The target was a surface-adhesin E family protein from Chromobacterium.

Target sequence: MKKALIACLLFASASTFAATWETTYYNVKQGYLFVDSESLNETAGTTKMWTLFAPSIPFDRLGEGYSYRKILHVINCKERTAAITKAVYYDLDNVAHDAKVDDSSAQVIVPDSENDFLWKYACKPEARKDLAIHTNNVSEFLAKQVQNTKQNIIQFQTQK

Starting nanobody binder, numbered sequentially along the chain: QVQLQESGGGLVQAGGSLRLSCTVSGRTSDIAMLGWFRQAAGKGREFVAAMVTFSDKTYHTDSVKGRFTISKDSAKNTMYLQMNSLKPEDTAVYYCAHSETYSLPRPKESYDNWGQGTQVTVSS

Co-folded model of the target and the binder:
Amino acid sequence: MKKALIACLLFASASTFAATWETTYYNVKQGYLFVDSESLNETAGTTKMWTLFAPSIPFDRLGEGYSYRKILHVINCKERTAAITKAVYYDLDNVAHDAKVDDSSAQVIVPDSENDFLWKYACKPEARKDLAIHTNNVSEFLAKQVQNTKQNIIQFQTQK
Amino acid sequence: QVQLQESGGGLVQAGGSLRLSCTVSGRTSDIAMLGWFRQAAGKGREFVAAMVTFSDKTYHTDSVKGRFTISKDSAKNTMYLQMNSLKPEDTAVYYCAHSETYSLPRPKESYDNWGQGTQVTVSS
Repeated sequence: MKKALIACLLFASASTFAATWETTYYNVKQGYLFVDSESLNETAGTTKMWTLFAPSIPFDRLGEGYSYRKILHVINCKERTAAITKAVYYDLDNVAHDAKVDDSSAQVIVPDSENDFLWKYACKPEARKDLAIHTNNVSEFLAKQVQNTKQNIIQFQTQK
Repeated sequence: QVQLQESGGGLVQAGGSLRLSCTVSGRTSDIAMLGWFRQAAGKGREFVAAMVTFSDKTYHTDSVKGRFTISKDSAKNTMYLQMNSLKPEDTAVYYCAHSETYSLPRPKESYDNWGQGTQVTVSS
């Protein structure tokens, strides 16, 4: 009698979802705010989502600042509050630096603030279907912003 | 400062076509969004079409979809409104405008600067 060898092949399928960045707000002098539409997680009346902010001038003329930041937001749609629970800053070489979040408590959202645009994104899905700008090329956009910044720093350092 | 100047208006028969131009000068890097508006006699200024500078996304009001096309020539710093199948109801002064900000939703009062307008008259 040949013993049947039962081989249990457990394949852990790692589902890797690339971030899907959409913008619903940008100001050409301040910067570009993106939301990862795949990161939205609604639980018990709150919505968690990752955001990316790319300042229009990521470094000042002394070379200080960051290229972009990623923030984990918690939005309460009914109470109109926002909190930050994680922040990651990226330098010109795309190296991540975790930032300490000193205050993760929920704050009342100020009208027309950055958090108000995030609240509209999280809490008004009809608006995001019509007006959100999907981009597959956030990495390309960020690289162009960094390149322009590096050129400006070089020009400033070579001026009298 | 951004300066805007419209051109290309005129008199046209119904069913005809016109192309409006909005020439943009000054600090063009300050532009997040460009728009076309129109104002018929005795009415308020209404949204027609818009484009953003971040992507190729464009917006058109329902009454002009399929007839009007917004476009740009970046080398000439010029936005266009191609108007086809014109109707008497399209008679208005057409304005271009810009904003430094794109956000949801965006009322017409949020545009930062406006051109002087160009008259479009569609005869029956």

All structures and effects described here were computed, and none was confirmed by experiment.

Following E100T in the binder's CDR3, the complex was predicted to be far less stable. Glu100 had made a backbone hydrogen bond with target Val28 and a salt bridge with target Lys29. Threonine is too short and lacks the charge to keep that salt bridge, which may explain why the candidate had no reliable pose.

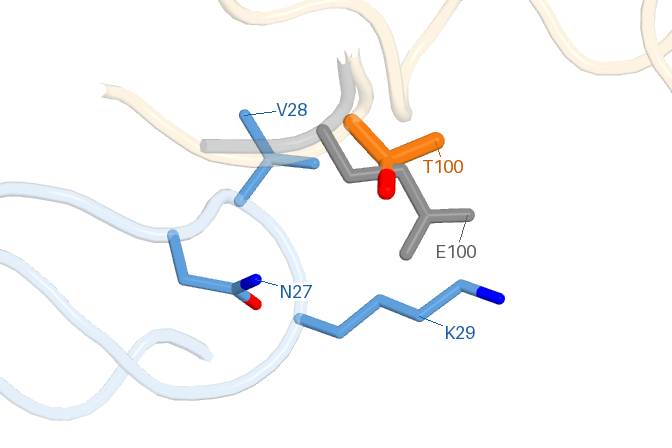
E100T overlaid on the earlier pose near target Asn27, Val28 and Lys29, with the old side chain gray, the new one orange and target residues blue. In every panel, a dashed line is a polar contact in that particular model; the text goes by what most predictions agree on, which may be fewer bonds.

The next edit was S110P, also in CDR3, and the outcome for predicted binding was a large decline. Ser110 had no steady contact with the target, yet the candidate could not be placed with confidence. The contacts did not explain this, though proline may have constrained the loop unfavorably.

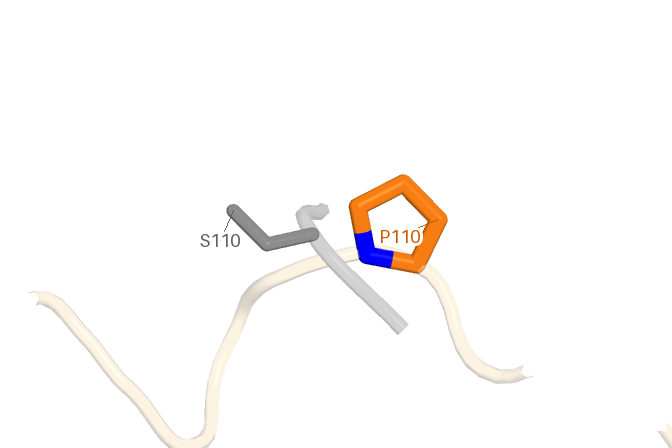
S110P, with no target residue close enough to be drawn.

In CDR3, Y102P made the binder's predicted binding far worse. Tyr102 had packed against target Thr24, Tyr26 and Ile133 and hydrogen-bonded to the backbone of Leu131, while its own backbone paired with Tyr26. Proline lacks both the aromatic ring and a backbone NH, and either loss could account for the uncertain pose.

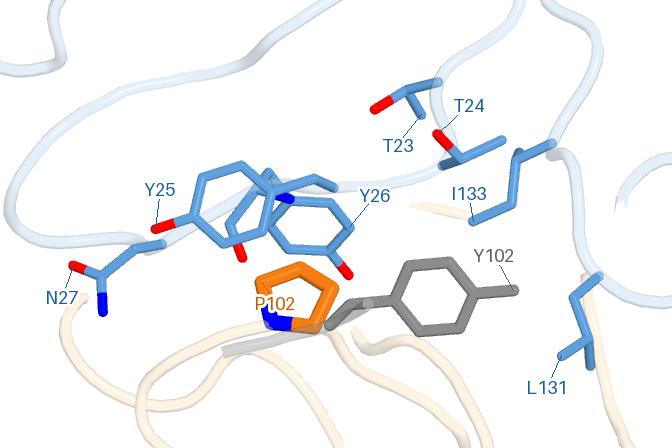
Y102P overlaid on the earlier pose near target Thr24, Tyr26, Leu131 and Ile133.

After V52N in CDR2, the modelled complex was much less stable. Val52 had rested against target Ile133, and the candidate gave no dependable pose. A polar amide was probably a poor partner for that hydrophobic side chain.

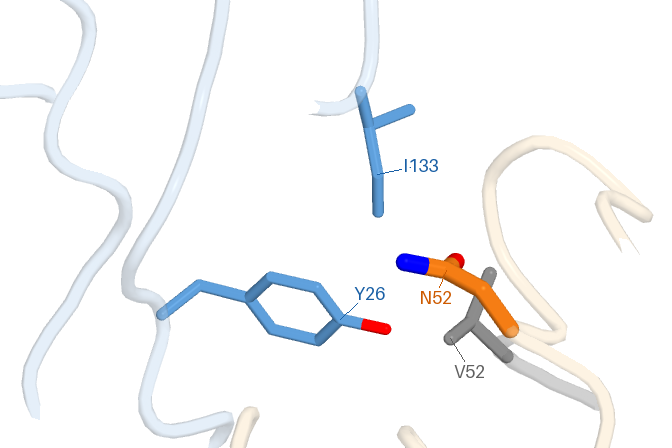
V52N overlaid on the earlier pose near target Tyr26 and Ile133.

With P107S in CDR3, predicted binding improved. Neither residue touched the target steadily, so the effect was presumably indirect, perhaps through a more flexible loop. Binder Arg106 gained a salt bridge with target Asp130, and Tyr102 gained packing on target Thr23. Meanwhile, binder Asp30 lost its salt bridge to Lys29, Ala32 its hydrogen bond to Tyr26, and Phe54 its contact with target Phe34. This candidate became the working design.

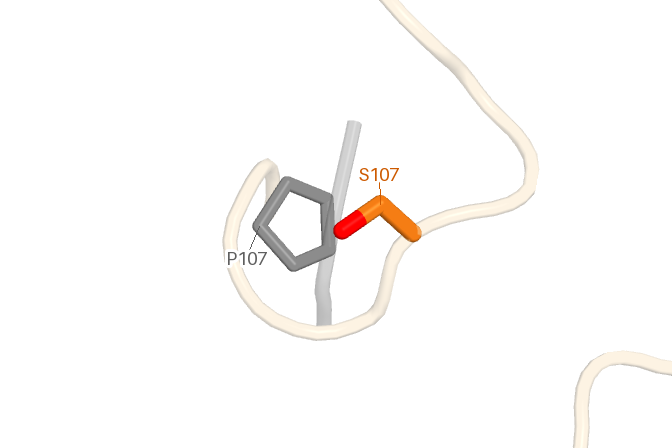
P107S, with no target residue near enough to be shown.

Together, D30E in CDR1 and T101V and Y102A in CDR3 sharply weakened predicted binding. Asp30 had only grazed target Val28, but Thr101 had packed on target Tyr25 and hydrogen-bonded to Asn27, and Tyr102 had covered the strand from Thr23 to Tyr26. Valine removed a hydroxyl and alanine a ring, although the loss of a credible pose could not be assigned to any single edit.

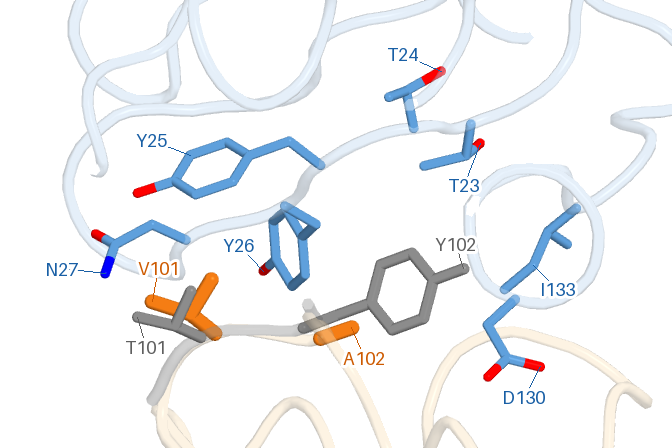
Y102A and T101V overlaid on the earlier pose near target Thr23 to Asn27, Asp130 and Ile133.

Following L104R in CDR3, the complex was computed to be far less stable. Leu104 had packed against target Leu131, whereas arginine found no lasting contact. A long, charged side chain was probably ill suited to a hydrophobic spot near the like-charged target Lys120.

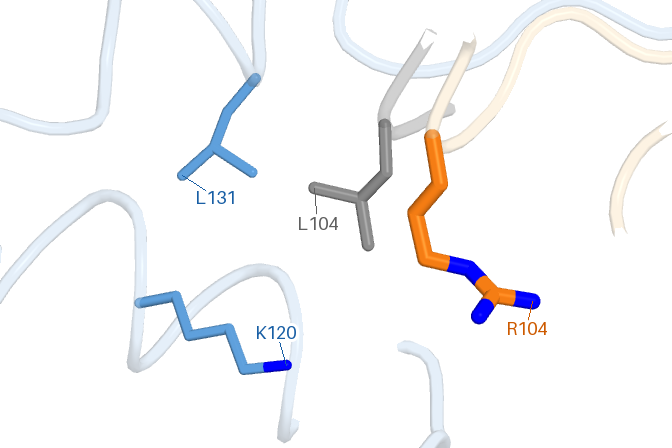
L104R near target Lys120 and Leu131.

The next candidate combined Y59L in CDR2 with T101F and S103F in CDR3, and predicted binding declined steeply. Tyr59 had packed on target Asp130 and hydrogen-bonded to its backbone, Thr101 had engaged target Tyr25 and Asn27, and Ser103 had lain against target Phe117. No convincing pose remained. Lost hydroxyls or crowding by the new rings could have been responsible, but the edits were not tested separately.

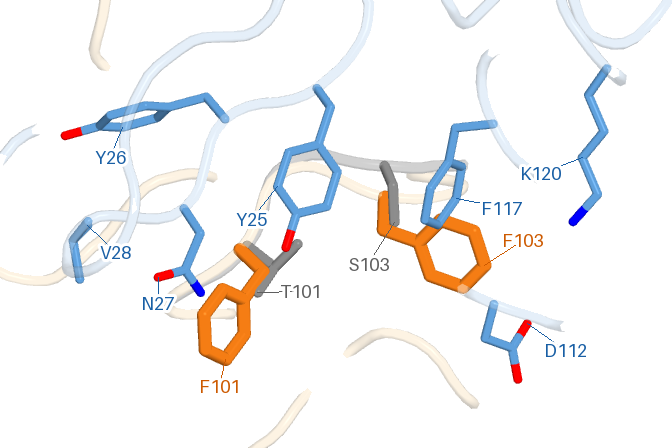
T101F and S103F overlaid on the earlier pose near target Tyr25, Asn27 and Phe117.

R106L in CDR3 left the binder's predicted binding about the same. Arg106 had formed a salt bridge with target Asp130, which leucine only brushed. That ion pair therefore appeared dispensable here, but the edit was not carried forward.

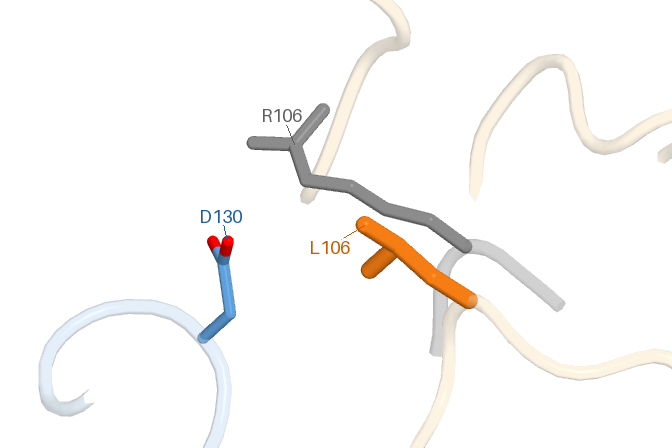
R106L beside target Asp130.

After T101I in CDR3, the predicted complex was much less stable. Isoleucine retained threonine's branching but added bulk beside target Tyr25 and lacked a hydroxyl for hydrogen bonding to Asn27. The pose became unreliable, suggesting that this position needed a small polar side chain.

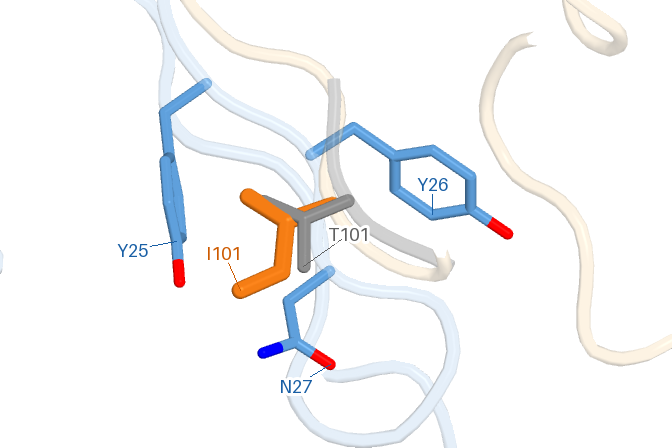
T101I near target Tyr25, Tyr26 and Asn27.

S29G in CDR1, S55T in CDR2 and Y102F in CDR3 were made together, and the predicted outcome was an improvement. Gly29, like serine, scarcely touched target Val28. Thr55 packed on target Ile133, while binder Val52 lost that contact. Phe102 gave up tyrosine's packing on target Thr23 and hydrogen bond to the Asp130 backbone, but kept the backbone pairing with Tyr26 and added packing on Leu131. A wholly nonpolar ring may have suited Leu131 and Ile133, although its share of the gain was not isolated. The working design took on all three edits.

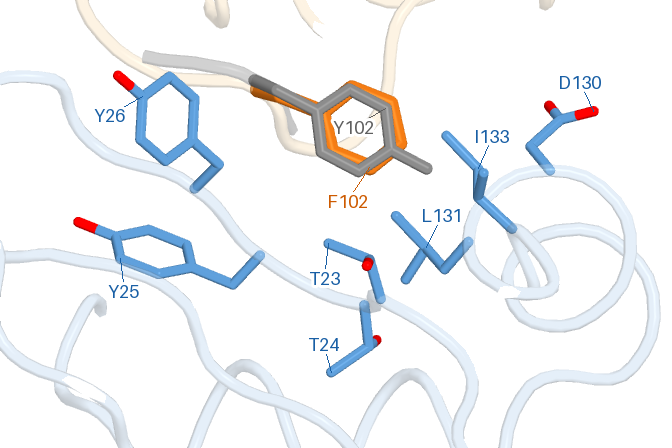
Y102F near target Thr23 to Tyr26, Asp130, Leu131 and Ile133.

The reversion F102Y made the binder's predicted binding far worse. Phe102 had packed on target Thr24, Tyr25, Leu131 and Ile133, and restoring the hydroxyl left no trustworthy pose. Tyrosine had been accommodated before Gly29 and Thr55 were introduced, so the preference for phenylalanine seemed to depend on the rest of the binder.

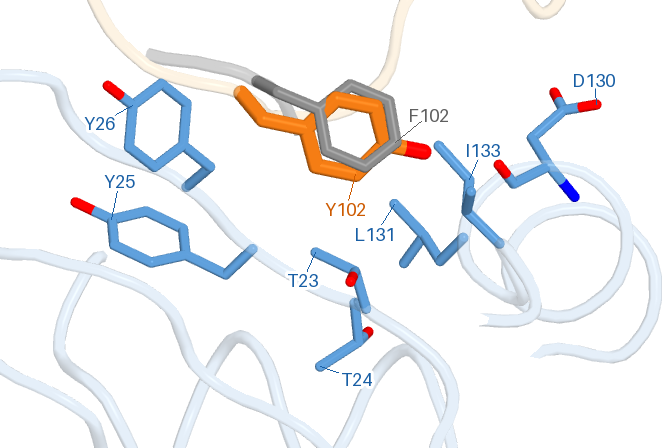
F102Y overlaid on the earlier pose near target Thr24, Tyr25, Leu131 and Ile133.

Following D30S in CDR1 with S103D and P105E in CDR3, the modelled complex was far less stable. Asp30 had been marginal to the interface, while Ser103 had contacted target Phe117 and Pro105 target Asp130. Carboxylates beside an aromatic ring and an acidic residue may have been unfavorable, but with the edits combined and the pose uncertain, the cause was unresolved.

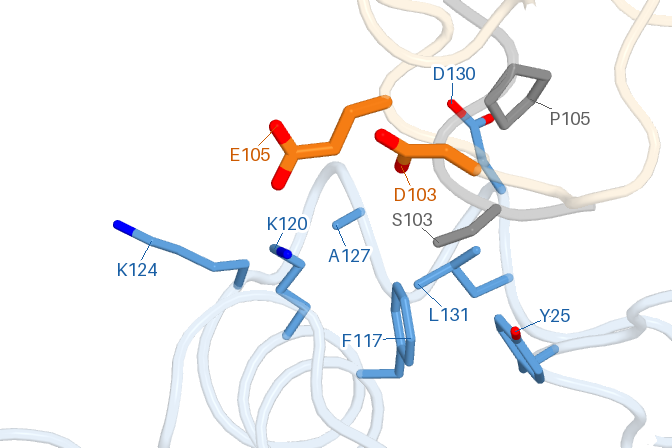
S103D and P105E overlaid on the earlier pose near target Phe117, Lys120 and Asp130.

The next edit was the CDR2 reversion T55S, and predicted binding improved. Serine made only slight contact with target Ile133, where threonine had packed, and binder Val52 regained its contact there. Threonine's extra methyl group may have kept a better hydrophobic partner away. Ser55 was restored in the working design.

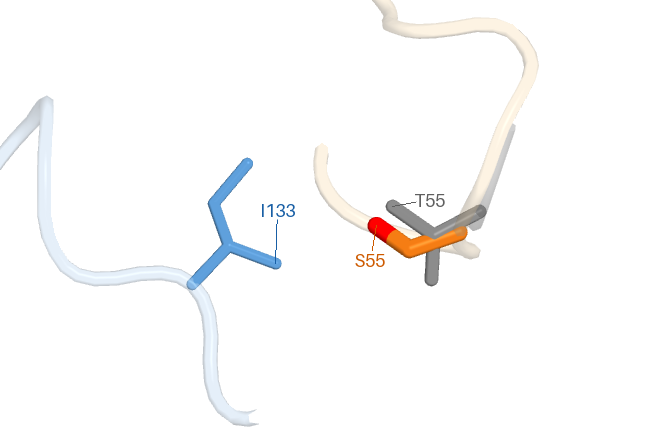
T55S beside target Ile133.

Combining K57G in CDR2 with T101P and F102M in CDR3 greatly weakened predicted binding. The binder adopted a different pose. Gly57 all but lost lysine's packing on target Ile133, and Pro101 only skimmed target Asn27 and Lys29, without threonine's hydrogen bond. Met102 packed on target Thr23 and Tyr25, no longer reached Leu131 or Ile133, and paired its backbone with Asn27 instead of Tyr26. This suggested a slip along the target strand, though no edit could be singled out.

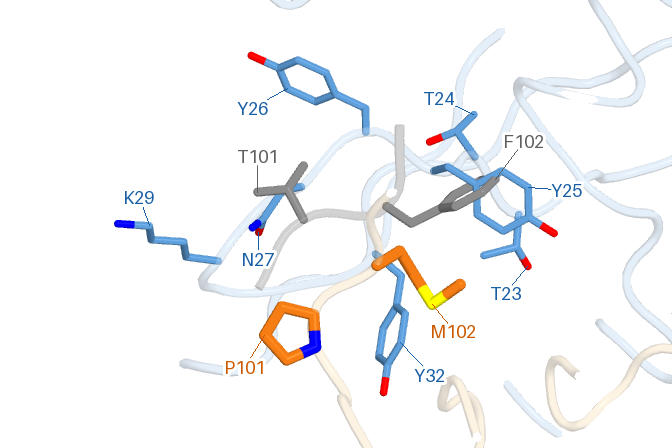
F102M and T101P near target Thr23 to Asn27, Lys29 and Tyr32.

After R106H in CDR3, the complex was predicted to be less stable. Histidine lost the salt bridge and made little contact with target Asp130, while binder Phe102 exchanged packing on target Leu131 for Thr23. Because leucine had been tolerated here in an earlier working design, the shift at Phe102 may have mattered more than the missing charge.

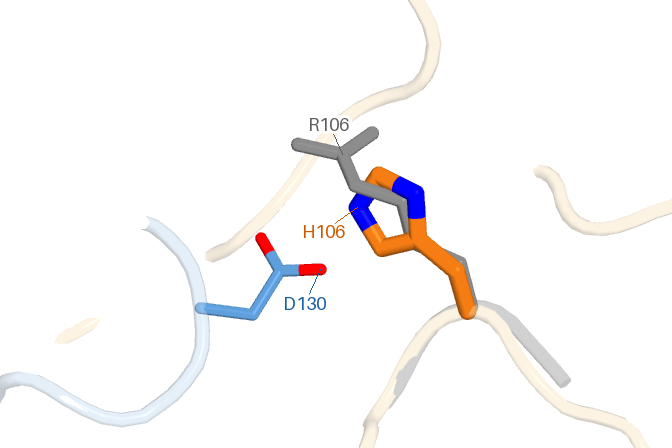
R106H beside target Asp130.

With P105R in CDR3, the predicted outcome for binding was a large decline. Pro105 had packed on target Asp130, whereas arginine formed a salt bridge with target Asp112. Binder Tyr59 lost its hydrogen bond to the Asp130 backbone, Arg106 lost its packing on Asp130, and Phe102 again traded Leu131 for Thr23. The new ion pair apparently did not compensate for the loosened contacts around that target helix.

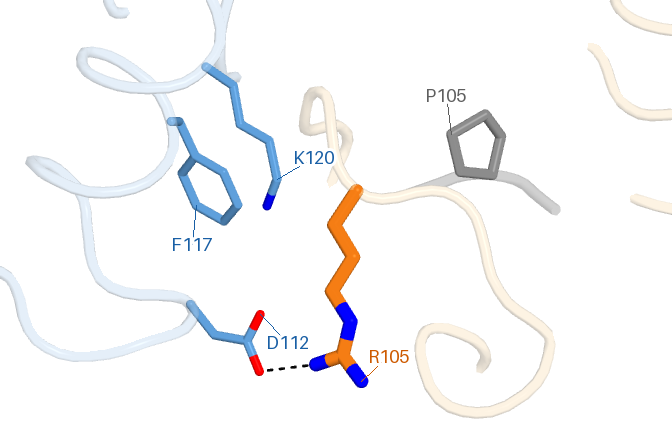
P105R, with the old binder overlaid on the new pose, near target Asp112, Phe117 and Lys120.

The best design carried S29G, Y102F and P107S. It had a confidently modelled interface and was predicted to bind far better than the starting nanobody.

Final sequence: QVQLQESGGGLVQAGGSLRLSCTVSGRTGDIAMLGWFRQAAGKGREFVAAMVTFSDKTYHTDSVKGRFTISKDSAKNTMYLQMNSLKPEDTAVYYCAHSETFSLPRSKESYDNWGQGTQVTVSS

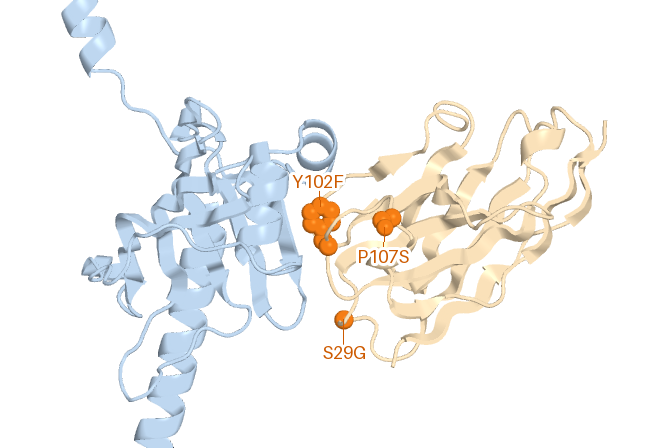
The final complex, with the target pale blue, the binder pale orange and side chains that differ from the start as orange spheres.

Against this target, the predictions favored a CDR3 lying along target residues Thr24 to Lys29, held by backbone hydrogen bonds from binder positions 100 and 102. They favored glutamate at 100 for target Lys29, a small hydroxyl-bearing threonine at 101 for Tyr25 and Asn27, and an aromatic ring at 102, with phenylalanine reaching both Leu131 and Ile133. Further along, Ser103 lay against target Phe117, Leu104 had come to pack on Lys120, and Pro105 and Arg106 met Asp130, although the charge at 106 appeared optional. Serine was preferred to proline at 107, outside the direct contacts.

In CDR2, the predictions favored hydrophobic Val52 against target Ile133, with a small serine at 55. Binder Phe54 packed on target Thr23, Tyr26, Tyr32 and Ile133, Lys57 on Ile133, and Tyr59 on Asp130, but none of these was edited alone. The predictions disfavored proline at 102 or 110, a polar amide at 52, a larger nonpolar residue at 101, arginine at 104 or 105, and histidine at 106. A new salt bridge was no benefit when it came at the expense of the contacts around target Asp130 and Leu131.